Q: How does an antibody grip a surface that mixes exposed greasy side chains with charged residues and small polar loops? The target is the tail completion protein of an uncultured Caudovirales phage.

Target sequence: MSELPTVYEFSTNVADAKPPQPLPTGEYRATVRGIEPAVSKSSGNQMAVISYFVSPDQYPADYVDGNPEGTTSNFYLSLVDNPRNIWLLKQMCEMHGVVASKRINLTEFMGQDVVVSVSHEDYQGMPQARFRPVRAV

Starting antibody Fv: VH: QVQLVESGGGLVQPGRSLRLSCAASGFTFSSYFMHWVRQVPGKGLEWVSGISVIRGATVYADFVKGRFTIARDNAKNSLFLQMNSLRAEDTALYYCAKESYLDDNPVSWFDVWGQGTTVTVSS VL: AIQMTQSPSSLSASVGDRVTITCRTSQTISRSLNWYQQKPGKAPKLLIYDASNLQSGVPSRFSGSGYGTDFTLTISSLQPEDFATYFCQQYYDFPLAFGQGTKVEIK

A model of the two together, with the target as the first chain:
């Protein structure tokens, strides 16, 4: 009881805290660390949410406030059954080394490596990093 | 601000070649599907070709397959259209167009257009 | 390729009129249709995406509807700045395609 302090000291002044800066724009090697089926609330469309991971050893030298364990961002893969989307889905499967066929097993995306493009998009006045897969490694 | 600027148009004889360029600025070029769309004066718009983000995969309108090649250079924020074996019917104003992207919906449109570059194919 | 037919090809109207333009497709495209406005010497500008969604900054007098093969763009009360050419565009399948256009002229 008396061994627990009521005053705590932190490595930086809490009053000076700033929001994390997004991963700088550019191309990075990313690994699929998650893929979950989902349904869009706004449209009811079927989709998969792919979590891409960029390791911290790829951070630019001036990106010093990034997560030291790496950076993850979600990408939304449409599963809508129309010809244009099926053509795009074929490109996604082939880029990730997933068999493009009548039946697609989303779990085959897990652990696959691709190159992603990182852009910044404003969300509620704050820039956020968005990952988009662009090619096979 | 987002901008697309086309160049490389001109007057050429049938059977010759031209290469169109489009310089992009104000957005992460490598993150967007890019297109060429043409317009014959006094007539409608005609989609020519597109190049995806994903794998740089290309698609072409039937009337230009085998003659035109779309390409992108993401390091230079540039889109290209190599136009070979030009015909009189290829005479048009050629637009560079950026496709929109929505995270959770496969809806898309051409949200930014350049001013266009004119190609005239005539003897 | 999906054929896109707009009606009418042109029309004359007065300020304040209700204007209706239709776009018909040779096969179902679900709701995968956009509407653009183009003024002389300018690139096309998006008005409506995904059949019925009004683009940001576009006046509420513009509306779109339709599903399948029949689509409509409506201007509820035509304004002087609305005299332009209007195009539908499908994004359901490659090759992408535009309608031939509808020119709206002042009467």
């Amino acid at each position: 009881m008396s061994e627990l302090p009521t005053v705590y000291e932190f490595s930086t002044n809490v009053a000076d805290a700033k929001p994390p800066q997004p991963l700088p724009t550019g191309e990075y090697r990313a690994t699929v660390r998650g893929i979950e089926p989902a349904v869009s609330k706004s449209s009811g469309n079927q989709m998969a949410v792919i979590s891409y991971f960029v390791s911290p050893d790829q951070y630019p030298a001036d990106y010093v406030d990034g997560n030291p364990e790496g950076t993850t961002s979600n990408f939304y893969l449409s599963l809508v059954d129309n010809p244009r989307n099926i053509w795009l889905l074929k490109q996604m499967c082939e880029m990730h080394g997933v068999v493009a066929s009548k039946r697609i097993n989303l779990t085959e995306f897990m652990g696959q490596d691709v190159v992603v493009s990182v852009s910044h998009e404003d969300y509620q006045g704050m820039p956020q990093a968005r990952f988009r897969p662009v090619r096979a490694v | 601000q987002v901008q697309l600027v086309e160049s490389g148009g001109g007057l050429v004889q049938p059977g010759r070649s031209l290469r169109l360029s489009c310089a992009a600025s104000g957005f992460t070029f490598s993150s967007y599907f890019m297109h060429w769309v043409r317009q014959v004066p006094g007539k409608g718009l005609e989609w020519v070709s597109g190049i995806s983000v994903i794998r740089g995969a290309t698609v072409y309108a039937d009337f230009v397959k085998g003659r035109f090649t779309i390409a992108r250079d993401n390091a230079k924020n540039s889109l290209f259209l190599q136009m070979n074996s030009l015909r009189a019917e290829d005479t048009a104003l050629y637009y560079c167009a950026k496709e929109s992207y929505l995270d959770d919906n496969p809806v898309s449109w051409f949200d930014v257009w350049g001013q266009g570059t004119t190609v005239t194919v005539s003897s | 390729a999906i054929q896109m037919t707009q009606s009418p090809s042109s029309l004359s109207a007065s300020v304040g009129d209700r204007v209706t333009i239709t776009c018909r497709t040779s096969q179902t495209i679900s709701r995968s249709l956009n509407w653009y406005q183009q003024k002389p010497g300018k690139a096309p500008k998006l008005l409506i995406y995904d059949a019925s969604n009004l683009q940001s900054g576009v006046p509420s007098r513009f509306s779109g509807s339709g599903y399948g093969t029949d689509f409509t763009l409506t201007i509820s009360s035509l304004q002087p700045e609305d005299f332009a050419t209007y195009f539908c565009q499908q994004y359901y399948d490659f090759p992408l395609a535009f309608g031939q256009g509808t020119k709206v002229e002042i009467k």

A: It has to cover the nonpolar parts while giving partners to the polar groups it shields from water. Nothing here comes from an assay; all structures and effects on binding are a model's predictions. Numbering runs sequentially along each chain. Binder residues are marked heavy or light, and unmarked residues are the target's.

Q: The first round is heavy V53->Q / light N53->K. The valine rests on V134, and the asparagine has no steady contact. Does the binder become less sticky?

A: No, it is predicted to be about equally sticky. The glutamine only grazes V134 and the lysine finds no lasting partner. The starting design remains the current lead.

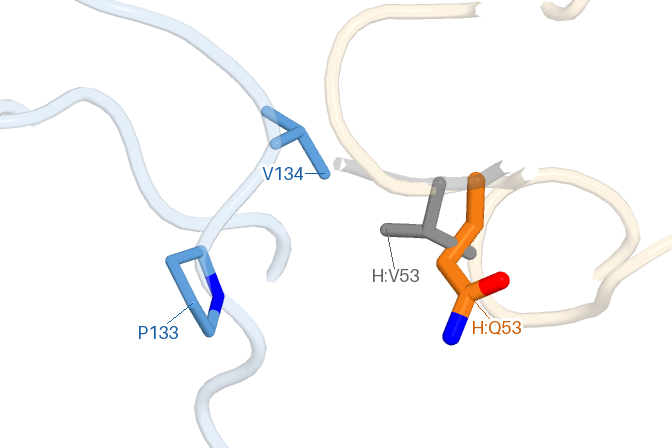
Heavy V53->Q beside P133 and V134, with the old side chain gray, the new one orange and target residues blue. Here and below, any dashes link polar atoms that lie close in one sampled model; the discussion ignores those that don't recur across predictions.

Q: Heavy D104 lies against M47 and Y76. Is heavy D104->N an upgrade or a downgrade?

A: A predicted downgrade. Asparagine only brushes Y76, and heavy D103 loses that ring too. The two side chains are similar in shape, so the carboxylate may help position this CDR-H3 loop.

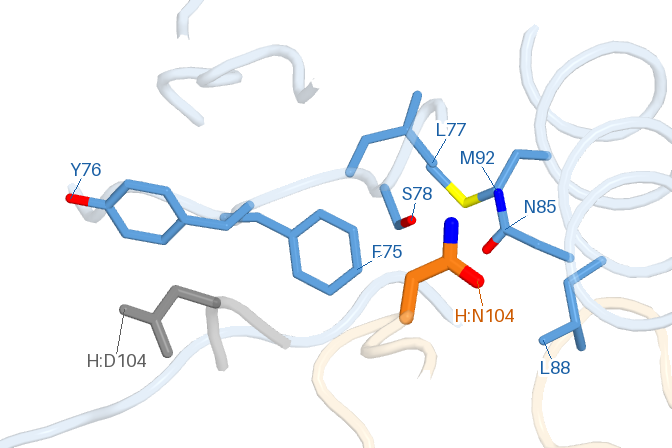
Heavy D104->N near Y76, L77 and S78, with the old binder overlaid on the new pose.

Q: Heavy E99 forms a salt bridge with R84, which light Y91 skims. Before I order heavy E99->M / light Y91->N, does it hurt binding?

A: Yes, predicted binding suffers. The asparagine meets R84 and makes a backbone hydrogen bond to it, but methionine has no steady contact. Losing the charge pair is a plausible cost, though either replacement could be responsible.

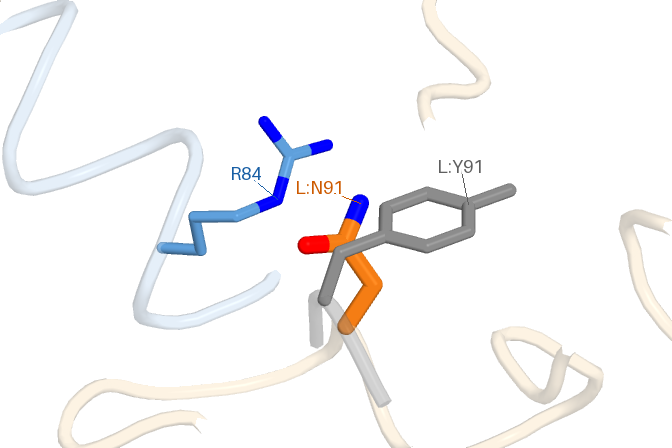
Light Y91->N beside R84.

Q: Heavy V53 rests on V134, and heavy N105 hardly reaches S43 and N45. How does heavy V53->Q / heavy N105->D affect recognition?

A: Modelled recognition improves, and this becomes the current lead. The glutamine lies on V134, while aspartate hydrogen-bonds to S43 and N45. A carboxylate is a strong acceptor for such polar groups, which may explain the gain, but neither replacement is tested alone.

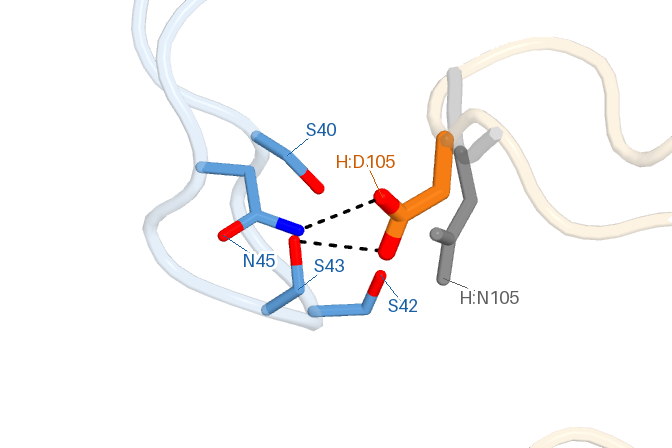
Heavy N105->D among S40, S42, S43 and N45.

Q: Heavy S31 hydrogen-bonds to S117. Is the binder less sticky with heavy S31->K?

A: Yes, less sticky in the prediction. Lysine pairs with E121 but also presses against the positive R132, and heavy D103 loses its salt bridge to R130. Repulsion and crowding probably outweigh the new pairing.

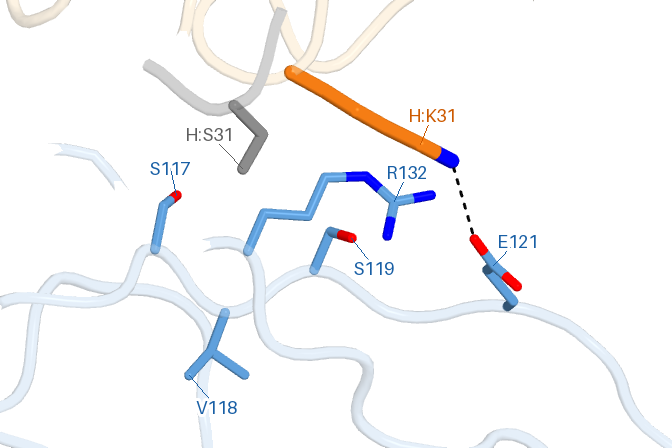
Heavy S31->K near S117, E121 and R132.

Q: Light Y92 covers N82 and P83, and its backbone bonds to that of R84. Is light Y92->W an upgrade or a downgrade?

A: A computed upgrade, so it joins the current lead. Tryptophan keeps those contacts, and its broader ring may cover the proline more fully. Elsewhere, heavy Q53 gains a hydrogen bond to the P133 backbone and heavy P106 meets Y76, though some other CDR-H3 contacts lapse.

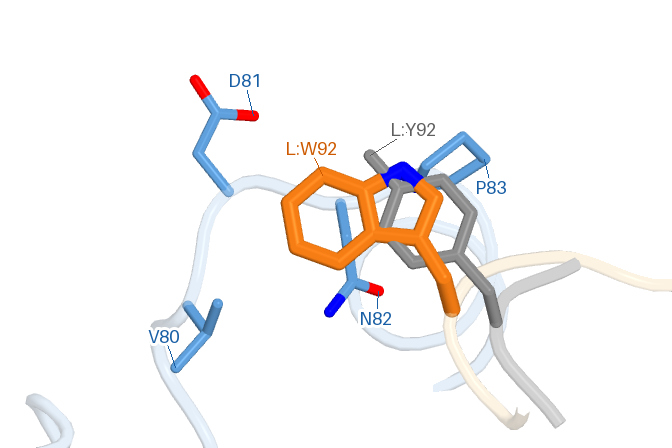
Light Y92->W beside N82 and P83.

Q: Heavy I54 nestles against Q91, M92 and M95. Would heavy I54->T hurt binding?

A: Yes, predicted binding suffers badly. Threonine sits against V134 and R135 instead, and heavy R55 loses its backbone bond to V134. The methionine patch on this helix seems to need a larger, nonpolar partner.

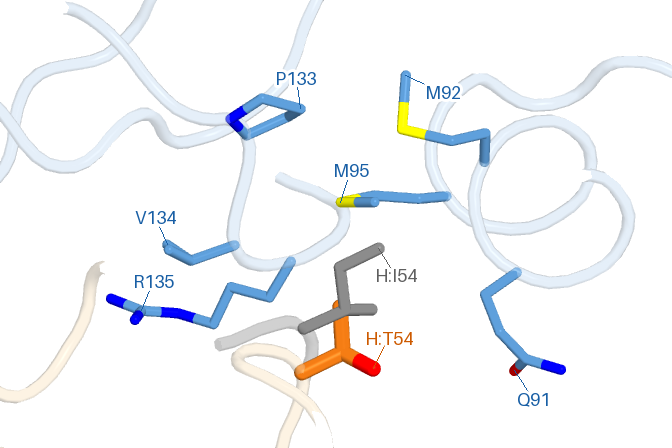
Heavy I54->T with Q91, M92, M95, V134 and R135.

Q: Heavy S108 and light Y91 both just graze R84. What does heavy S108->R / light Y91->N do to recognition?

A: Modelled recognition suffers greatly. Both new side chains touch R84, the asparagine with a hydrogen bond, while heavy D105 lets go of S40 and S43. Putting arginine against arginine may be costly, but light Y91->N also features in an earlier setback, so the blame is unresolved.

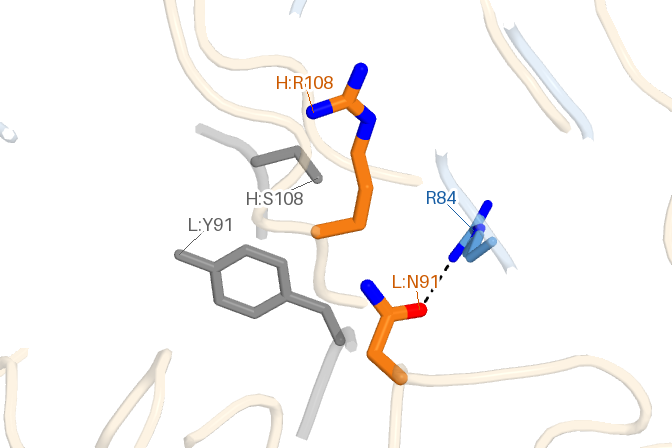
Light Y91->N and heavy S108->R around R84.

Q: In the current lead, heavy D104 leans on Y76. Does heavy D104->P make the binder less sticky?

A: Yes, it is expected to be less sticky. Proline touches both M47 and Y76, but heavy P106 slips off Y76. As with asparagine, the loop may miss the carboxylate, and added packing does not appear to compensate.

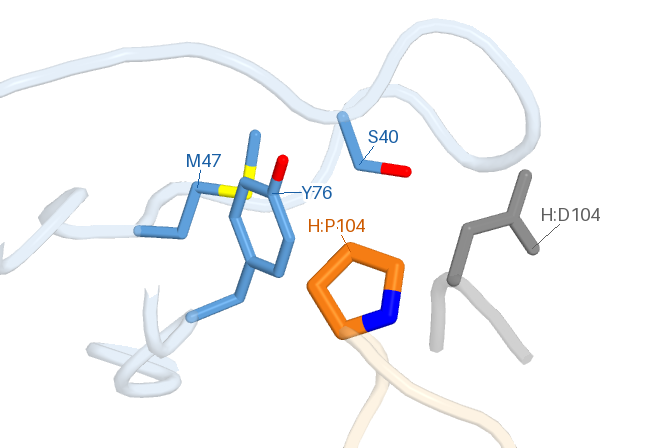
Heavy D104->P near S40, M47 and Y76, with the old binder overlaid on the new pose.

Q: Heavy A57 touches W87 and Q91, and light F94 touches R84 and W87. Upgrade or downgrade for heavy A57->D / light F94->N?

A: A predicted downgrade. Aspartate keeps the alanine's neighbours, while asparagine hydrogen-bonds to R84 but leaves W87. Both make the tryptophan's surroundings more polar, a likely cost that cannot be assigned to either alone.

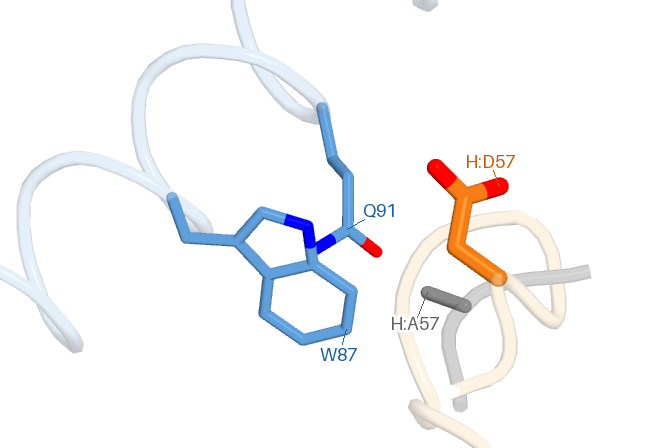
Heavy A57->D beside W87 and Q91.

Q: Heavy V59 also sits on W87. Before heavy V59->I goes on the order sheet, does it hurt binding?

A: Yes, computed binding suffers. Isoleucine still sits on W87, while heavy Q53 loses its bond to P133 and heavy P106 leaves Y76. The extra carbon may nudge the fit, but the local contacts offer no clear explanation.

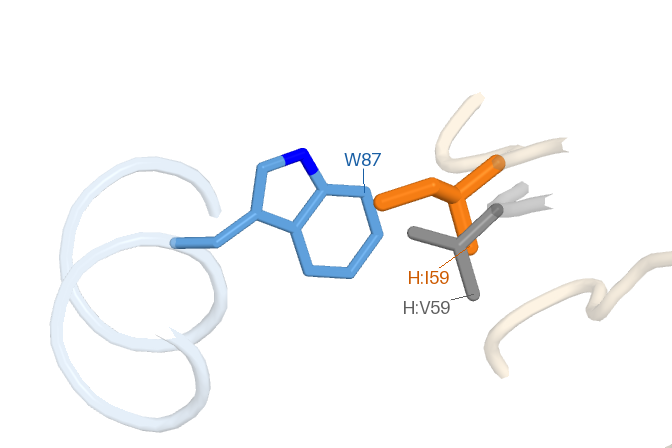
Heavy V59->I beside W87.

Q: Heavy D103 forms a salt bridge with R130 but lies near the negative E121, and heavy V107 skims S43 and N45. How does heavy D103->P / heavy V107->T affect recognition?

A: Predicted recognition improves, and both replacements enter the current lead. Proline stacks against Y123 and hydrogen-bonds to R130 through its backbone, while threonine remains peripheral. Heavy Y32 gains a bond to S119, and heavy D104 to S42. Relieving repulsion and stiffening the loop could repay the lost salt bridge, though the threonine's share is unknown.

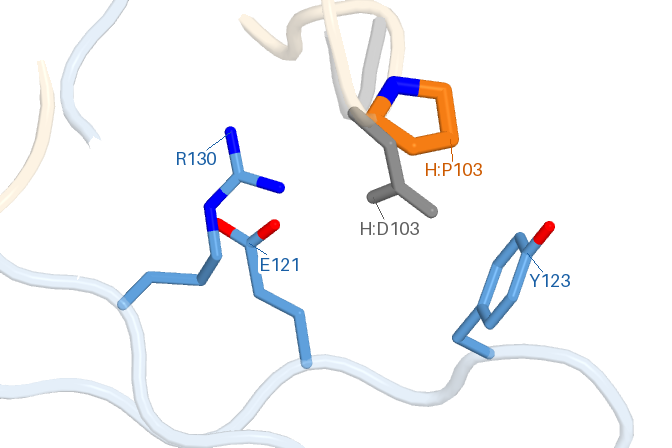
Heavy D103->P with E121, Y123 and R130.

Q: Heavy D105 now hydrogen-bonds to S40 and S43, including the latter's backbone, and touches S42. Is heavy D105->T less sticky?

A: Yes, far less sticky by prediction. Threonine scarcely reaches S42 and S43. Like the original asparagine, this neutral side chain seems unable to gather the serine-rich loop as a carboxylate does.

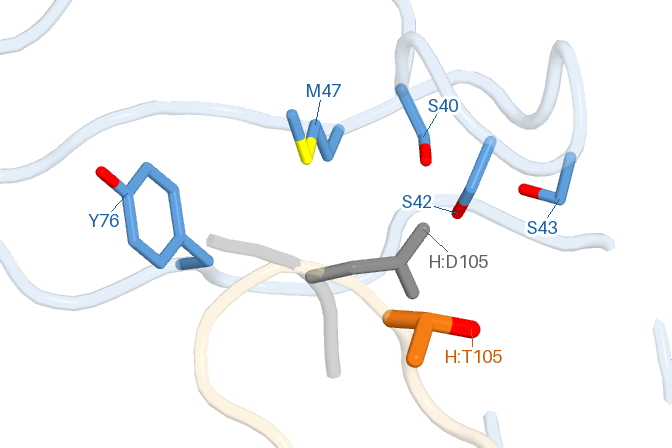
Heavy D105->T near S40, S42 and S43.

Q: Heavy S31 still hydrogen-bonds to S117. Is heavy S31->G an upgrade or a downgrade?

A: Neither; it is a predicted sideways move, and the serine stays. Glycine bonds to S117 through its backbone. Taken with the lysine result, this suggests that staying small and uncharged matters more here than the hydroxyl.

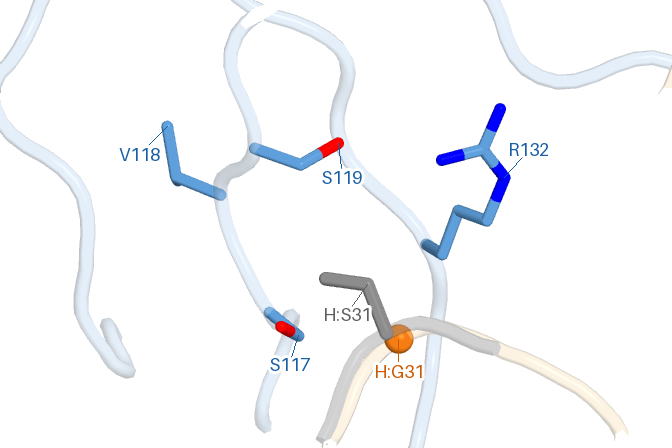
Heavy S31->G near S117, S119 and R132.

Q: Heavy Y32 hydrogen-bonds to S119, E121 and R132, and lies against the serine and arginine. Does heavy Y32->N hurt binding?

A: Yes, modelled binding drops sharply. Asparagine only brushes R132, and heavy P103 loses Y123 and R130. Tyrosine probably succeeds by supplying both a flat surface and a hydroxyl with enough reach.

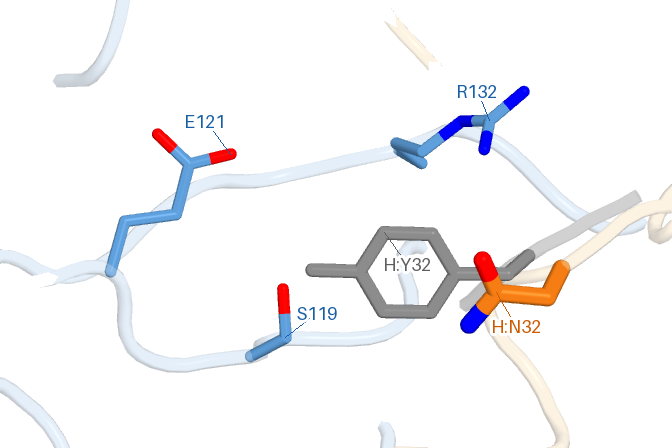
Heavy Y32->N with S119, E121 and R132.

Q: Heavy P106 rests on Y76 and S78. Light W92 covers N82 and P83 and shares a backbone bond with R84. What does heavy P106->M / light W92->L do to recognition?

A: Predicted recognition suffers greatly. Methionine keeps S78 and reaches N85 and L88 but abandons Y76. Leucine retains N82 and the backbone bond but uncovers P83. Losing either ring-against-ring contact could explain the result.

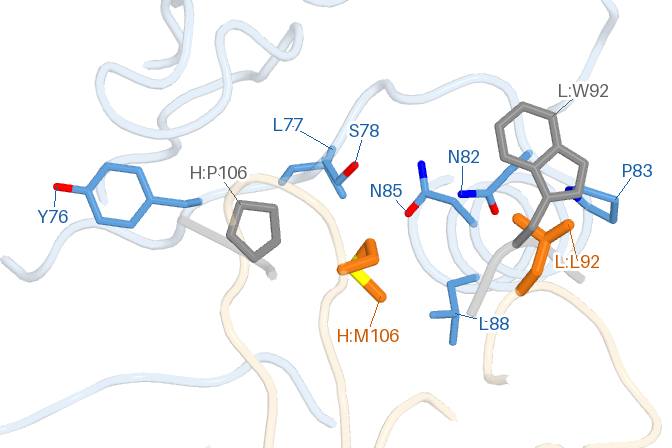
Light W92->L and heavy P106->M near Y76, S78, N82, P83 and L88.

Q: Heavy S30 hydrogen-bonds to S117, and light N53 grazes S42. Does heavy S30->I / light N53->S leave the binder less sticky?

A: No, about equally sticky in the model, so neither is kept. Isoleucine trades the hydrogen bond for packing against E27 and V134, perhaps an even exchange, and the new serine has no steady contact.

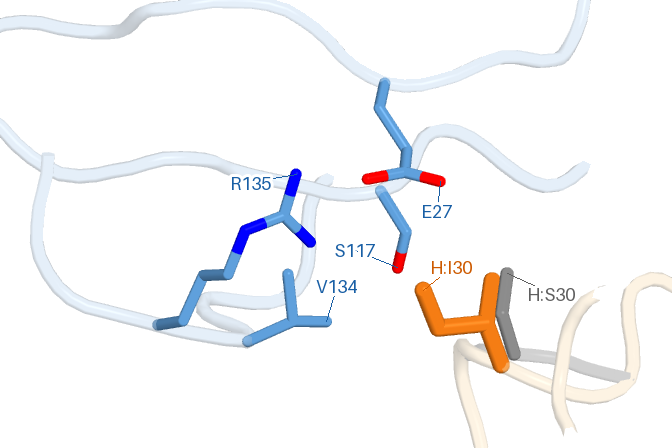
Heavy S30->I among E27, S117, V134 and R135.

Q: Which design comes out best overall?

A: The one carrying heavy V53->Q / heavy D103->P / heavy N105->D / heavy V107->T / light Y92->W. It is predicted to bind far better than the start, with a confidently modelled interface.

Final sequence: VH: QVQLVESGGGLVQPGRSLRLSCAASGFTFSSYFMHWVRQVPGKGLEWVSGISQIRGATVYADFVKGRFTIARDNAKNSLFLQMNSLRAEDTALYYCAKESYLPDDPTSWFDVWGQGTTVTVSS VL: AIQMTQSPSSLSASVGDRVTITCRTSQTISRSLNWYQQKPGKAPKLLIYDASNLQSGVPSRFSGSGYGTDFTLTISSLQPEDFATYFCQQYWDFPLAFGQGTKVEIK

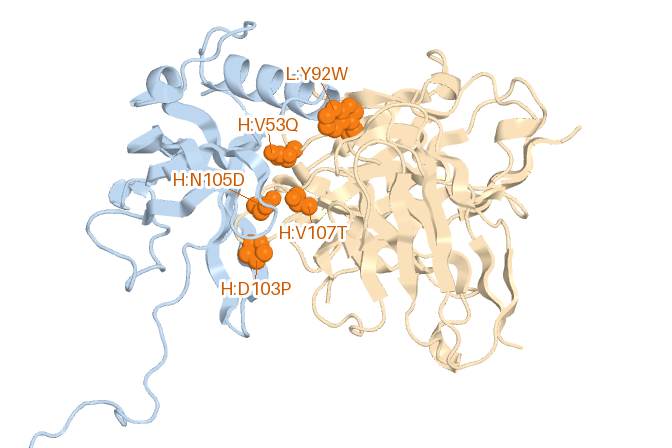
The whole final complex, with the target pale blue, the binder pale orange and side chains that differ from the start as orange spheres.

Q: What does this target want from a binder?

A: The predictions favor three main anchors: a sizeable nonpolar side chain at heavy I54 against M92 and M95, a carboxylate at heavy D105 for S40 and S43, and tyrosine at heavy Y32 spanning S119, E121 and R132. They also favor tryptophan at light W92 over P83, aspartate at heavy D104 and valine at heavy V59.

On the weaker evidence of paired replacements, they favor prolines at heavy P103 and heavy P106 against Y123 and Y76, and nonpolar heavy A57 and light F94 around W87. They argue against lysine at heavy S31 beside R132, probably against positive charge beside R84, and against shrinking or neutralising an anchor, even when new contacts appear in exchange.